How does a small protein hold on to a surface that is both greasy and charged? That was the problem posed by our target, a Bro-N domain-containing protein, whose largely helical site mixes nonpolar side chains with glutamates, lysines and arginines. Covering the first kind sheds water favorably, while covering the second can be costly without a polar partner.

The target sequence: MKKNIEKQHHQTFENLKQTNTDGMEFWFARDLQAVLDYSSWDKFKRVINKAIKSCANSGQRPENHFSQVVKMVSIGSGAEREIEDHQLSRYACYLIVQNADPSKPIIANGQTYFAIQTRRQELADDEVFQKLKEDEKRLFLRNELKEHNKQLVEAAQQAGVETTLDFAVFQNHGYKGLYGGLDAKGIHQRKKLKKSQKILDHMGSTELAANLFRATQTEEKLRRENTQGKAKANLTHYEVGAKVRQTIKELGGTMPEDLPSPQKGIGQLEREQKKLEEK

The starting 91-residue minibinder: DDDDDDEGLTPEQRAAKRRRRAGNREGRAQLAAMAAQGLLTPEEVRILRALFDFNGHFIIFFAVVYFPGSAKKVLQAAKKLMPYFAPDFDQ

A model of the two together, with the target as the first chain:
């Protein structure tokens, strides 16, 4: 009984989310009171006031997260009564949970959930990146990958990867690890690209993010371990790719070779962006 | 954490660095408060601290893009990737 109520309340929080006409998410404090098992609005108001104070002390503006509203409720026979409420941001809900009674099981579970969700949104996000459309995300990530590939080449050179053929072999080890045995030629064939088209220019943002992660982490690992020998560098690149692939697989993600291949290449997107900037 | 060499940064780059630093301080304070209250396991504390590690930022960014809208999968990705890519974080 108590355990089922805790699970139900935790799962219900996302179901209570409202969206205004501008697409902004919010929660009503009265709904949150019920989920958090507070029977007294006066008690819950004290928690809200502590959360407002915490918001201000953290350098955030409370008016961006807590908005007082008046709600009309039916008391029967067509009569209505005004009650106070708040519209809360996700961050406000987090602060309320953090200032609530931790001895309540639902509060303890809610605090863990909100910490993960809030830090994931605030720290893993570049606010600019989250607002981008898919084509803009592709351009950003492709440019980042281009810059980090330069750094990867430098680290590989220091490890003993020297000739043009050496670099081709080195890069194919990374692809084979990430793409389950496909090298650049195999990926090119799977994407059904024309001879002049490049695989990196026909990846969506999800696929680019995996390749960016492969490139940055291979570079860091080569430098951190002071890897010497082109065979060891090749193995390192393969193992990084394979670790990323295994993680995607274990979490039920789409394998990189099964992700959609955009029809527009990066060059076309760059020309379209230039036209918009010239306006 | 602190870097007093801001030479060569544009005003926009400096502002972004300050915002990132302030967000990191706030996040660390929130995490420390939760840990002090016993609300997180030691493993959860280690994983969430990845948000403030150099390699941890790349791990979280990859996981958020690859598994959008799933905090559980992002946390599990960090749990699987941190020991391999940030082994010094565990010492």

All the structures and binding effects here were computed, and none was tested at the bench. Each mutant was compared with the reference, meaning the best design up to that point.

## Mutant 1: positions 44 and 81

The predicted affinity conferred by E44R and L81N trailed far behind that of the reference. The binder's Glu44 had no lasting contact, whereas its Leu81 lay against the target's Phe213, Lys243 and Thr247. The mutant could not be placed reliably, perhaps because a polar amide suited that greasy spot poorly.

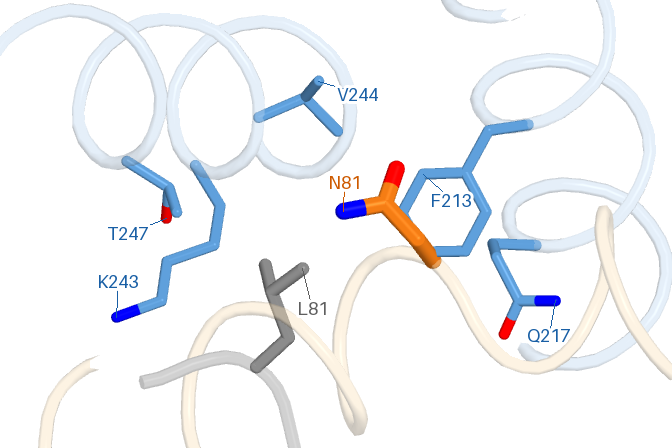
L81N overlaid on the earlier pose near target Phe213, Lys243 and Thr247, with the old side chain gray, the new one orange and target residues blue. Throughout, dashed lines are the polar contacts of just the one model drawn; the description keeps to bonds found in a majority of the models.

## Mutant 2: position 24

With N24K, affinity was predicted to hold about steady. Neither asparagine nor lysine engaged the target from this spot on binder helix 2. The pose shifted and traded a few contacts elsewhere, and we kept the reference.

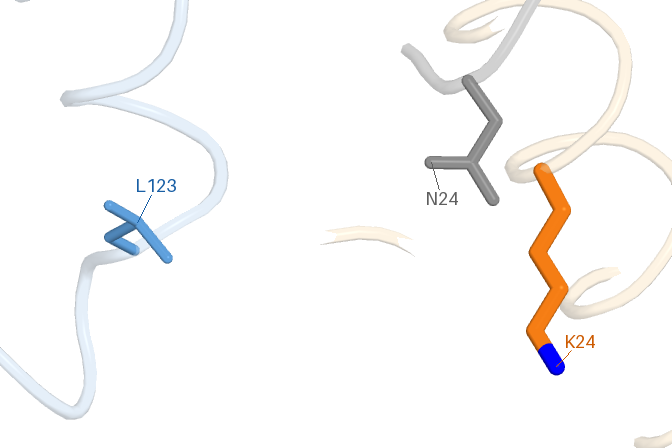
N24K beside target Leu123.

## Mutant 3: positions 26, 81 and 85

Against E26N, L81V and F85Y, the reference was predicted to be much the better binder. The binder's Glu26 had hydrogen-bonded to target Tyr91, and its Leu81 and Phe85 had shared target Phe213. No trustworthy pose emerged. A shorter side chain and an added hydroxyl may have spoiled that nonpolar cluster, though changing Glu26 could also have mattered.

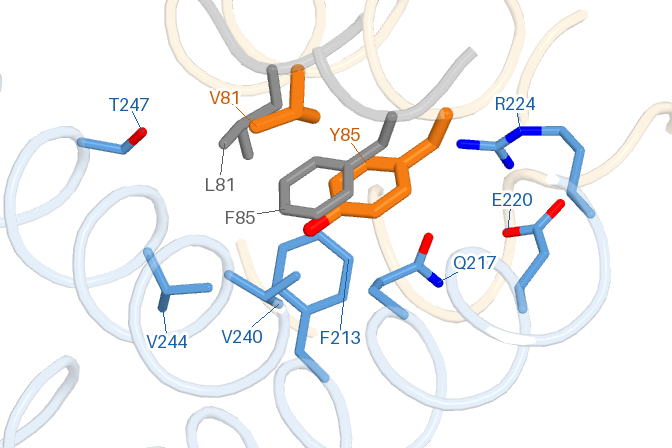
F85Y and L81V near target Phe213, Gln217, Val240 and Val244.

## Mutant 4: positions 34 and 61

Next came M34Y with F61N, modelled as a tighter binder than the reference. The binder's Met34 had touched target Gln98, Gln111 and Ala115, and its Phe61 had touched Phe129 and Leu141. Neither replacement kept a steady contact. The binder shifted, however, bringing its Arg19 to target Phe140, its Phe58 to His148 and its Phe85 to Val244. That reseating may have outweighed the losses, and both swaps were carried forward.

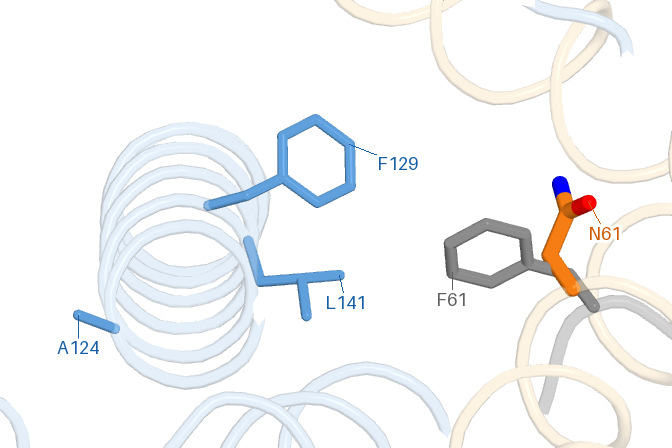
F61N with target Ala124, Phe129 and Leu141.

## Mutant 5: positions 55, 58 and 80

N55D, F58S and K80H were expected to leave binding about as it was. The binder's Asp55 lost a marginal contact with target Glu220, and its Ser58 kept Phe213 but gave up His148 and Thr216. At binder position 80, histidine replaced lysine's salt bridge to target Glu250 with a hydrogen bond. Apparently neither the large ring nor the salt bridge was indispensable. The reference stayed.

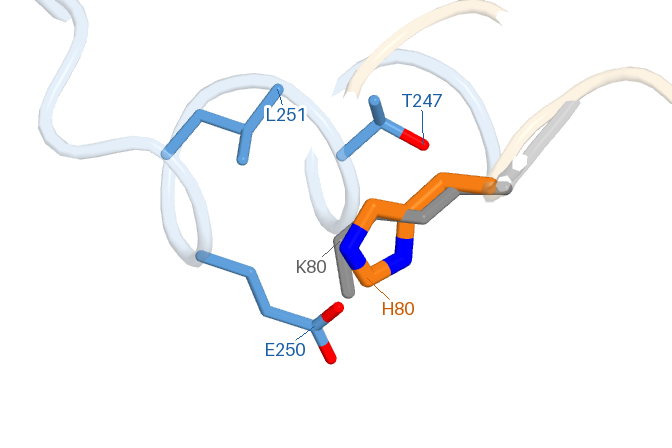
K80H with target Thr247, Glu250 and Leu251.

## Mutant 6: positions 16, 62 and 76

The computed affinity conferred by A16Y, F62M and Q76I fell short of the reference's. The binder's Tyr16 gained contact around target Glu144, and its Ile76 kept Leu251. But its Met62 reached only target Ala209 and Phe213, where phenylalanine had also covered Ala210, Val244 and Ile248. The flexible chain probably filled this hydrophobic patch less well than the ring.

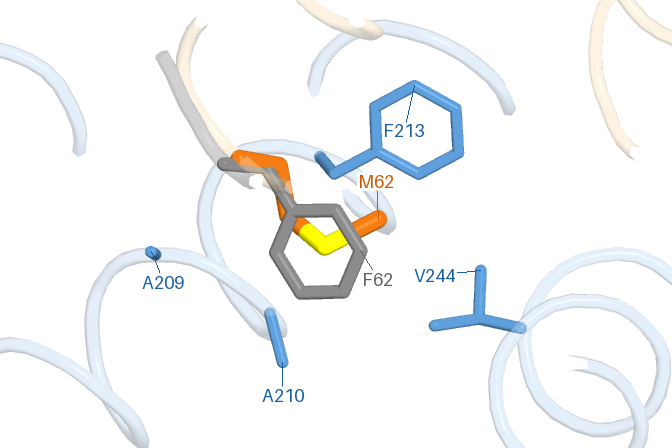
F62M near target Ala209, Ala210, Phe213 and Val244, with the old binder overlaid on the new pose.

## Mutant 7: positions 16, 66 and 84

Once the binder carried A16S, Y66I and Y84G, its predicted affinity fell sharply. Its Ala16 had only grazed the target. Its Tyr66, though, had nestled among target Thr206, Ala210, Ile248 and Leu259 while hydrogen-bonding to the Thr254 backbone, and its Tyr84 had rested on Lys221 and Lys243. Losing both rings plausibly explained why no dependable pose was found.

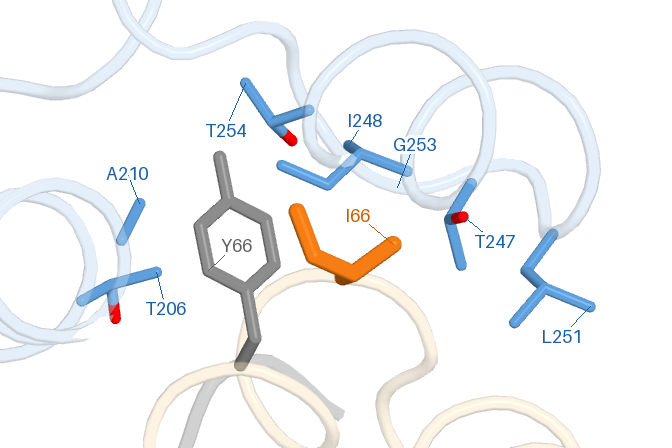
Y66I overlaid on the earlier pose, near target Thr206, Ala210, Ile248 and Thr254.

## Mutant 8: positions 65, 75 and 80

With V65R, L75Y and K80L, the reference was outperformed in the prediction. The binder's Arg65 kept valine's contact with target Ala209 and stretched to Leu141, while position 75 stayed off the interface. Its Leu80 gave up the salt bridge but lay against target Thr247, Glu250 and Leu251, with a backbone hydrogen bond to Lys243. Extra nonpolar contact may have helped, although no single swap could be credited. All three entered the reference.

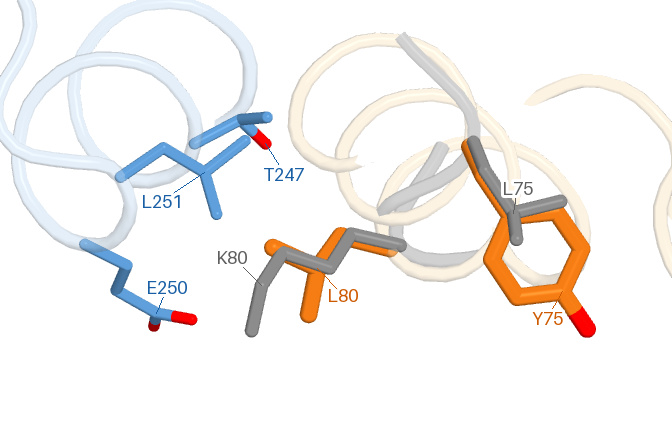
K80L and L75Y, with target Thr247, Glu250 and Leu251.

## Mutant 9: positions 59, 62 and 66

Here we had I59V, F62Y and Y66R, predicted to give a far looser binder. All three sat on binder helix 4, where Ile59 and Phe62 had met target Phe213 and Tyr66 had met Ile248. The model found no convincing placement. Bringing a hydroxyl and a charge into largely nonpolar surroundings was a likely cause.

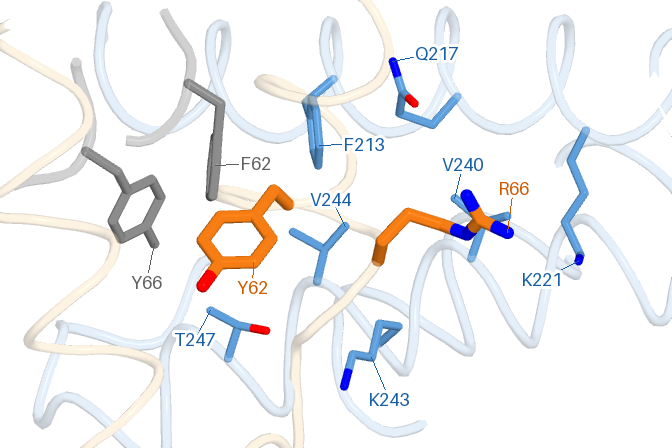
Y66R and F62Y overlaid on the earlier pose, with target Phe213, Val244 and Thr247.

## Mutant 10: position 84

Y84F was expected to improve binding. The binder's tyrosine had touched target Lys221 and Lys243, and phenylalanine added Glu239 and Val240. Without the hydroxyl, the ring seemingly settled better among valine and the carbon stems of those charged residues. Farther off, binder Arg18 gained a salt bridge to target Asp125, and binder Asp3 a backbone hydrogen bond to Gln60. This lone swap was carried forward.

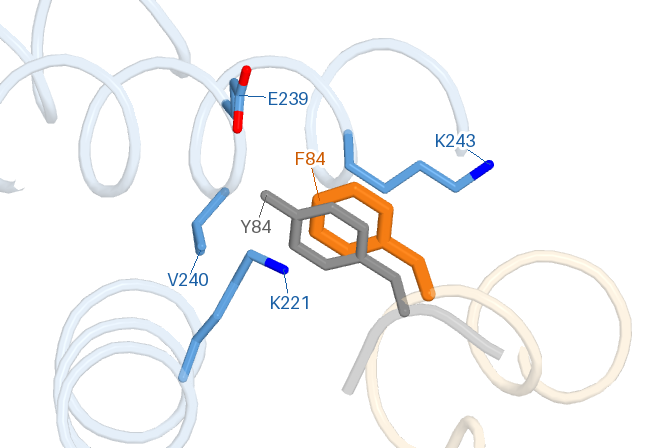
Y84F with target Lys221, Glu239, Val240 and Lys243, the old binder overlaid on the new pose.

## Mutant 11: positions 22 and 84

The affinity predicted for A22R with F84Y trailed that of the reference. The binder's Ala22 had sat against target Asp125 and Phe129, but arginine held neither. Restoring tyrosine lost target Glu239, and the new links from binder Asp3 and Arg18 vanished. That fitted a preference for phenylalanine, though the bulky arginine may have contributed.

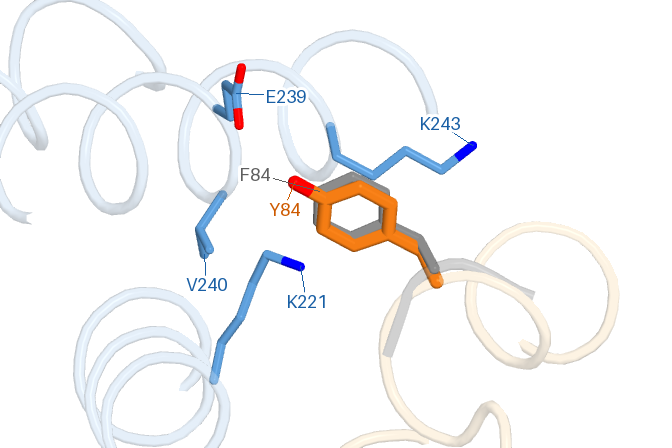
F84Y with target Lys221, Glu239, Val240 and Lys243.

## Mutant 12: positions 4 and 66

When the binder carried D4M and Y66D, its modelled affinity dropped steeply, and its position became uncertain. Its Asp4 had merely brushed target Gly59 and Gln60, so suspicion fell on position 66. Like isoleucine and arginine before it, aspartate could not reproduce tyrosine's combination of a broad ring and a hydroxyl at the tip.

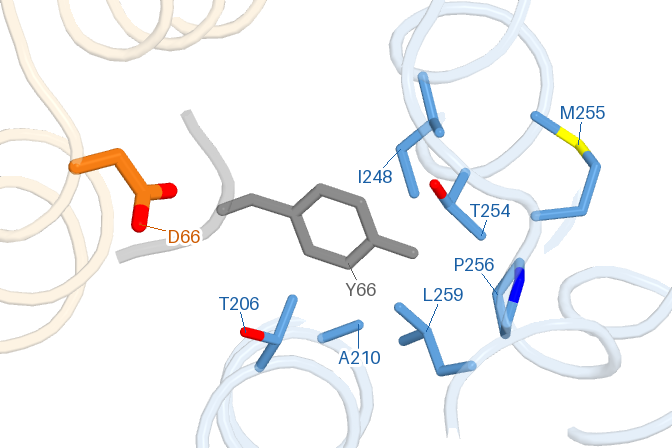
Y66D overlaid on the earlier pose, near target Thr206, Ile248, Thr254 and Leu259.

## Mutant 13: positions 18 and 80

Set against R18K and L80F, the reference was predicted to bind far better. The binder's Lys18 kept arginine's charge but lost the salt bridge to target Asp125. Its Phe80 reached target Lys243 and Gln246 but left Leu251. The pose moved, and binder helix 2 lost further contacts. Either the shorter cation or the bulkier ring could have been responsible.

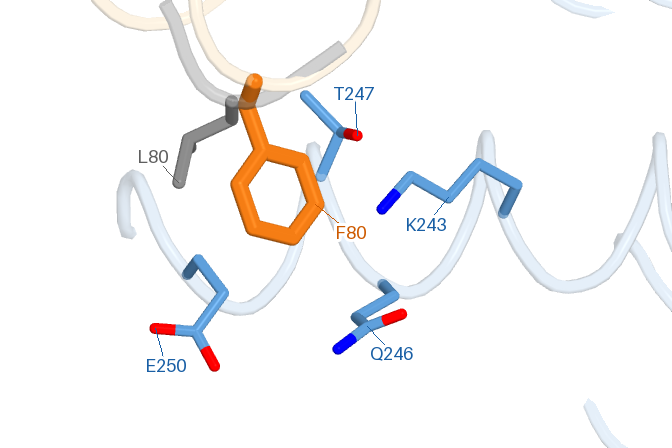
L80F with target Lys243, Gln246, Thr247 and Glu250, the old binder overlaid on the new pose.

## Mutant 14: positions 23, 58 and 84

We then evaluated G23A, F58E and F84D, a much looser binder by prediction. The binder's Ala23 lost glycine's faint contacts, and its Glu58 hydrogen-bonded to target Thr216 and Gln217 while leaving His148. Its Asp84 retained only target Lys243, and the pose shifted. Since serine had been tolerated at 58, losing the ring at 84 seemed the likelier problem, although the charge at 58 might also have hurt.

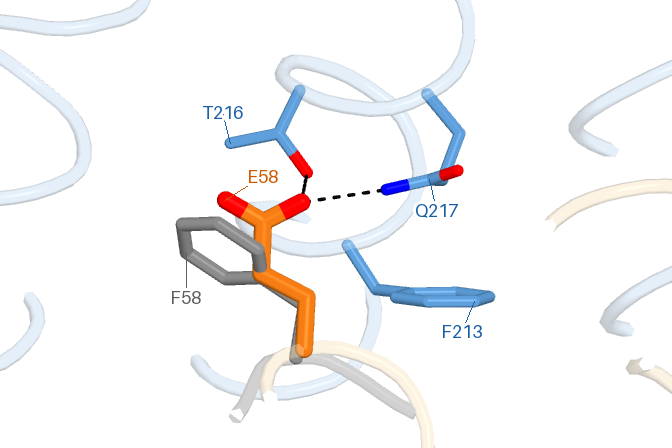
F58E with target Phe213, Thr216 and Gln217, the old binder overlaid on the new pose.

## Mutant 15: positions 25, 58 and 84

R25E, F58Y and F84D were expected to weaken binding greatly. The binder's Arg25 had formed a salt bridge with target Asp126 and a hydrogen bond to the Glu122 backbone. Glutamate lost both, as one would expect beside acidic residues. In the shifted pose, binder Tyr58 kept target Phe213 and Thr216, but Asp84 had no steady partner, again suggesting that a short acid could not stand in for the ring.

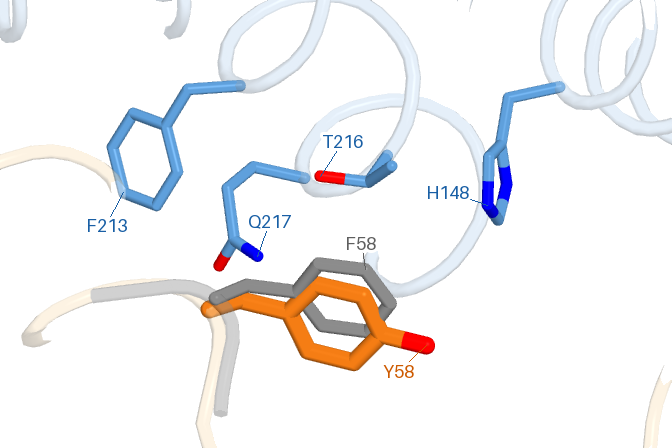
F58Y with target His148, Phe213, Thr216 and Gln217.

## What the target wants

The best design was mutant 10, which combined M34Y, F61N, V65R, L75Y, K80L and Y84F. It had a confidently modelled interface and was predicted to bind far better than the starting design.

Its sequence: DDDDDDEGLTPEQRAAKRRRRAGNREGRAQLAAYAAQGLLTPEEVRILRALFDFNGHFIINFAVRYFPGSAKKVYQAAKLLMPFFAPDFDQ

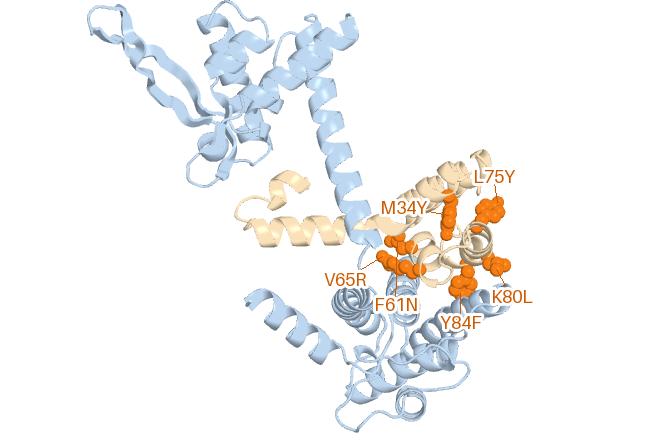
The whole final complex, with the target pale blue, the binder pale orange and side chains that differ from the start as orange spheres.

The predictions favored a nonpolar core on binder helices 4 and 5, with Ile59, Phe62, Leu81 and Phe85 gathered around target Phe213, and Tyr66 pairing its ring contacts with a hydrogen bond to the target backbone. The cleanest preference was phenylalanine over tyrosine at binder position 84. Leucine at 80 and arginine at 65 were favored as part of a group, while position 58 tolerated a smaller residue. On binder helix 2, the models favored keeping Arg18 and Arg25 opposite target Asp125 and Asp126, with a small Ala22 between them.

Most swaps came in company, so the warnings were inferences. The predictions argued against replacing the binder's Tyr66, shrinking Leu81 or making it polar, trading Phe62 for methionine or tyrosine, putting glycine or aspartate at 84, and turning an acid toward the target's acidic patch.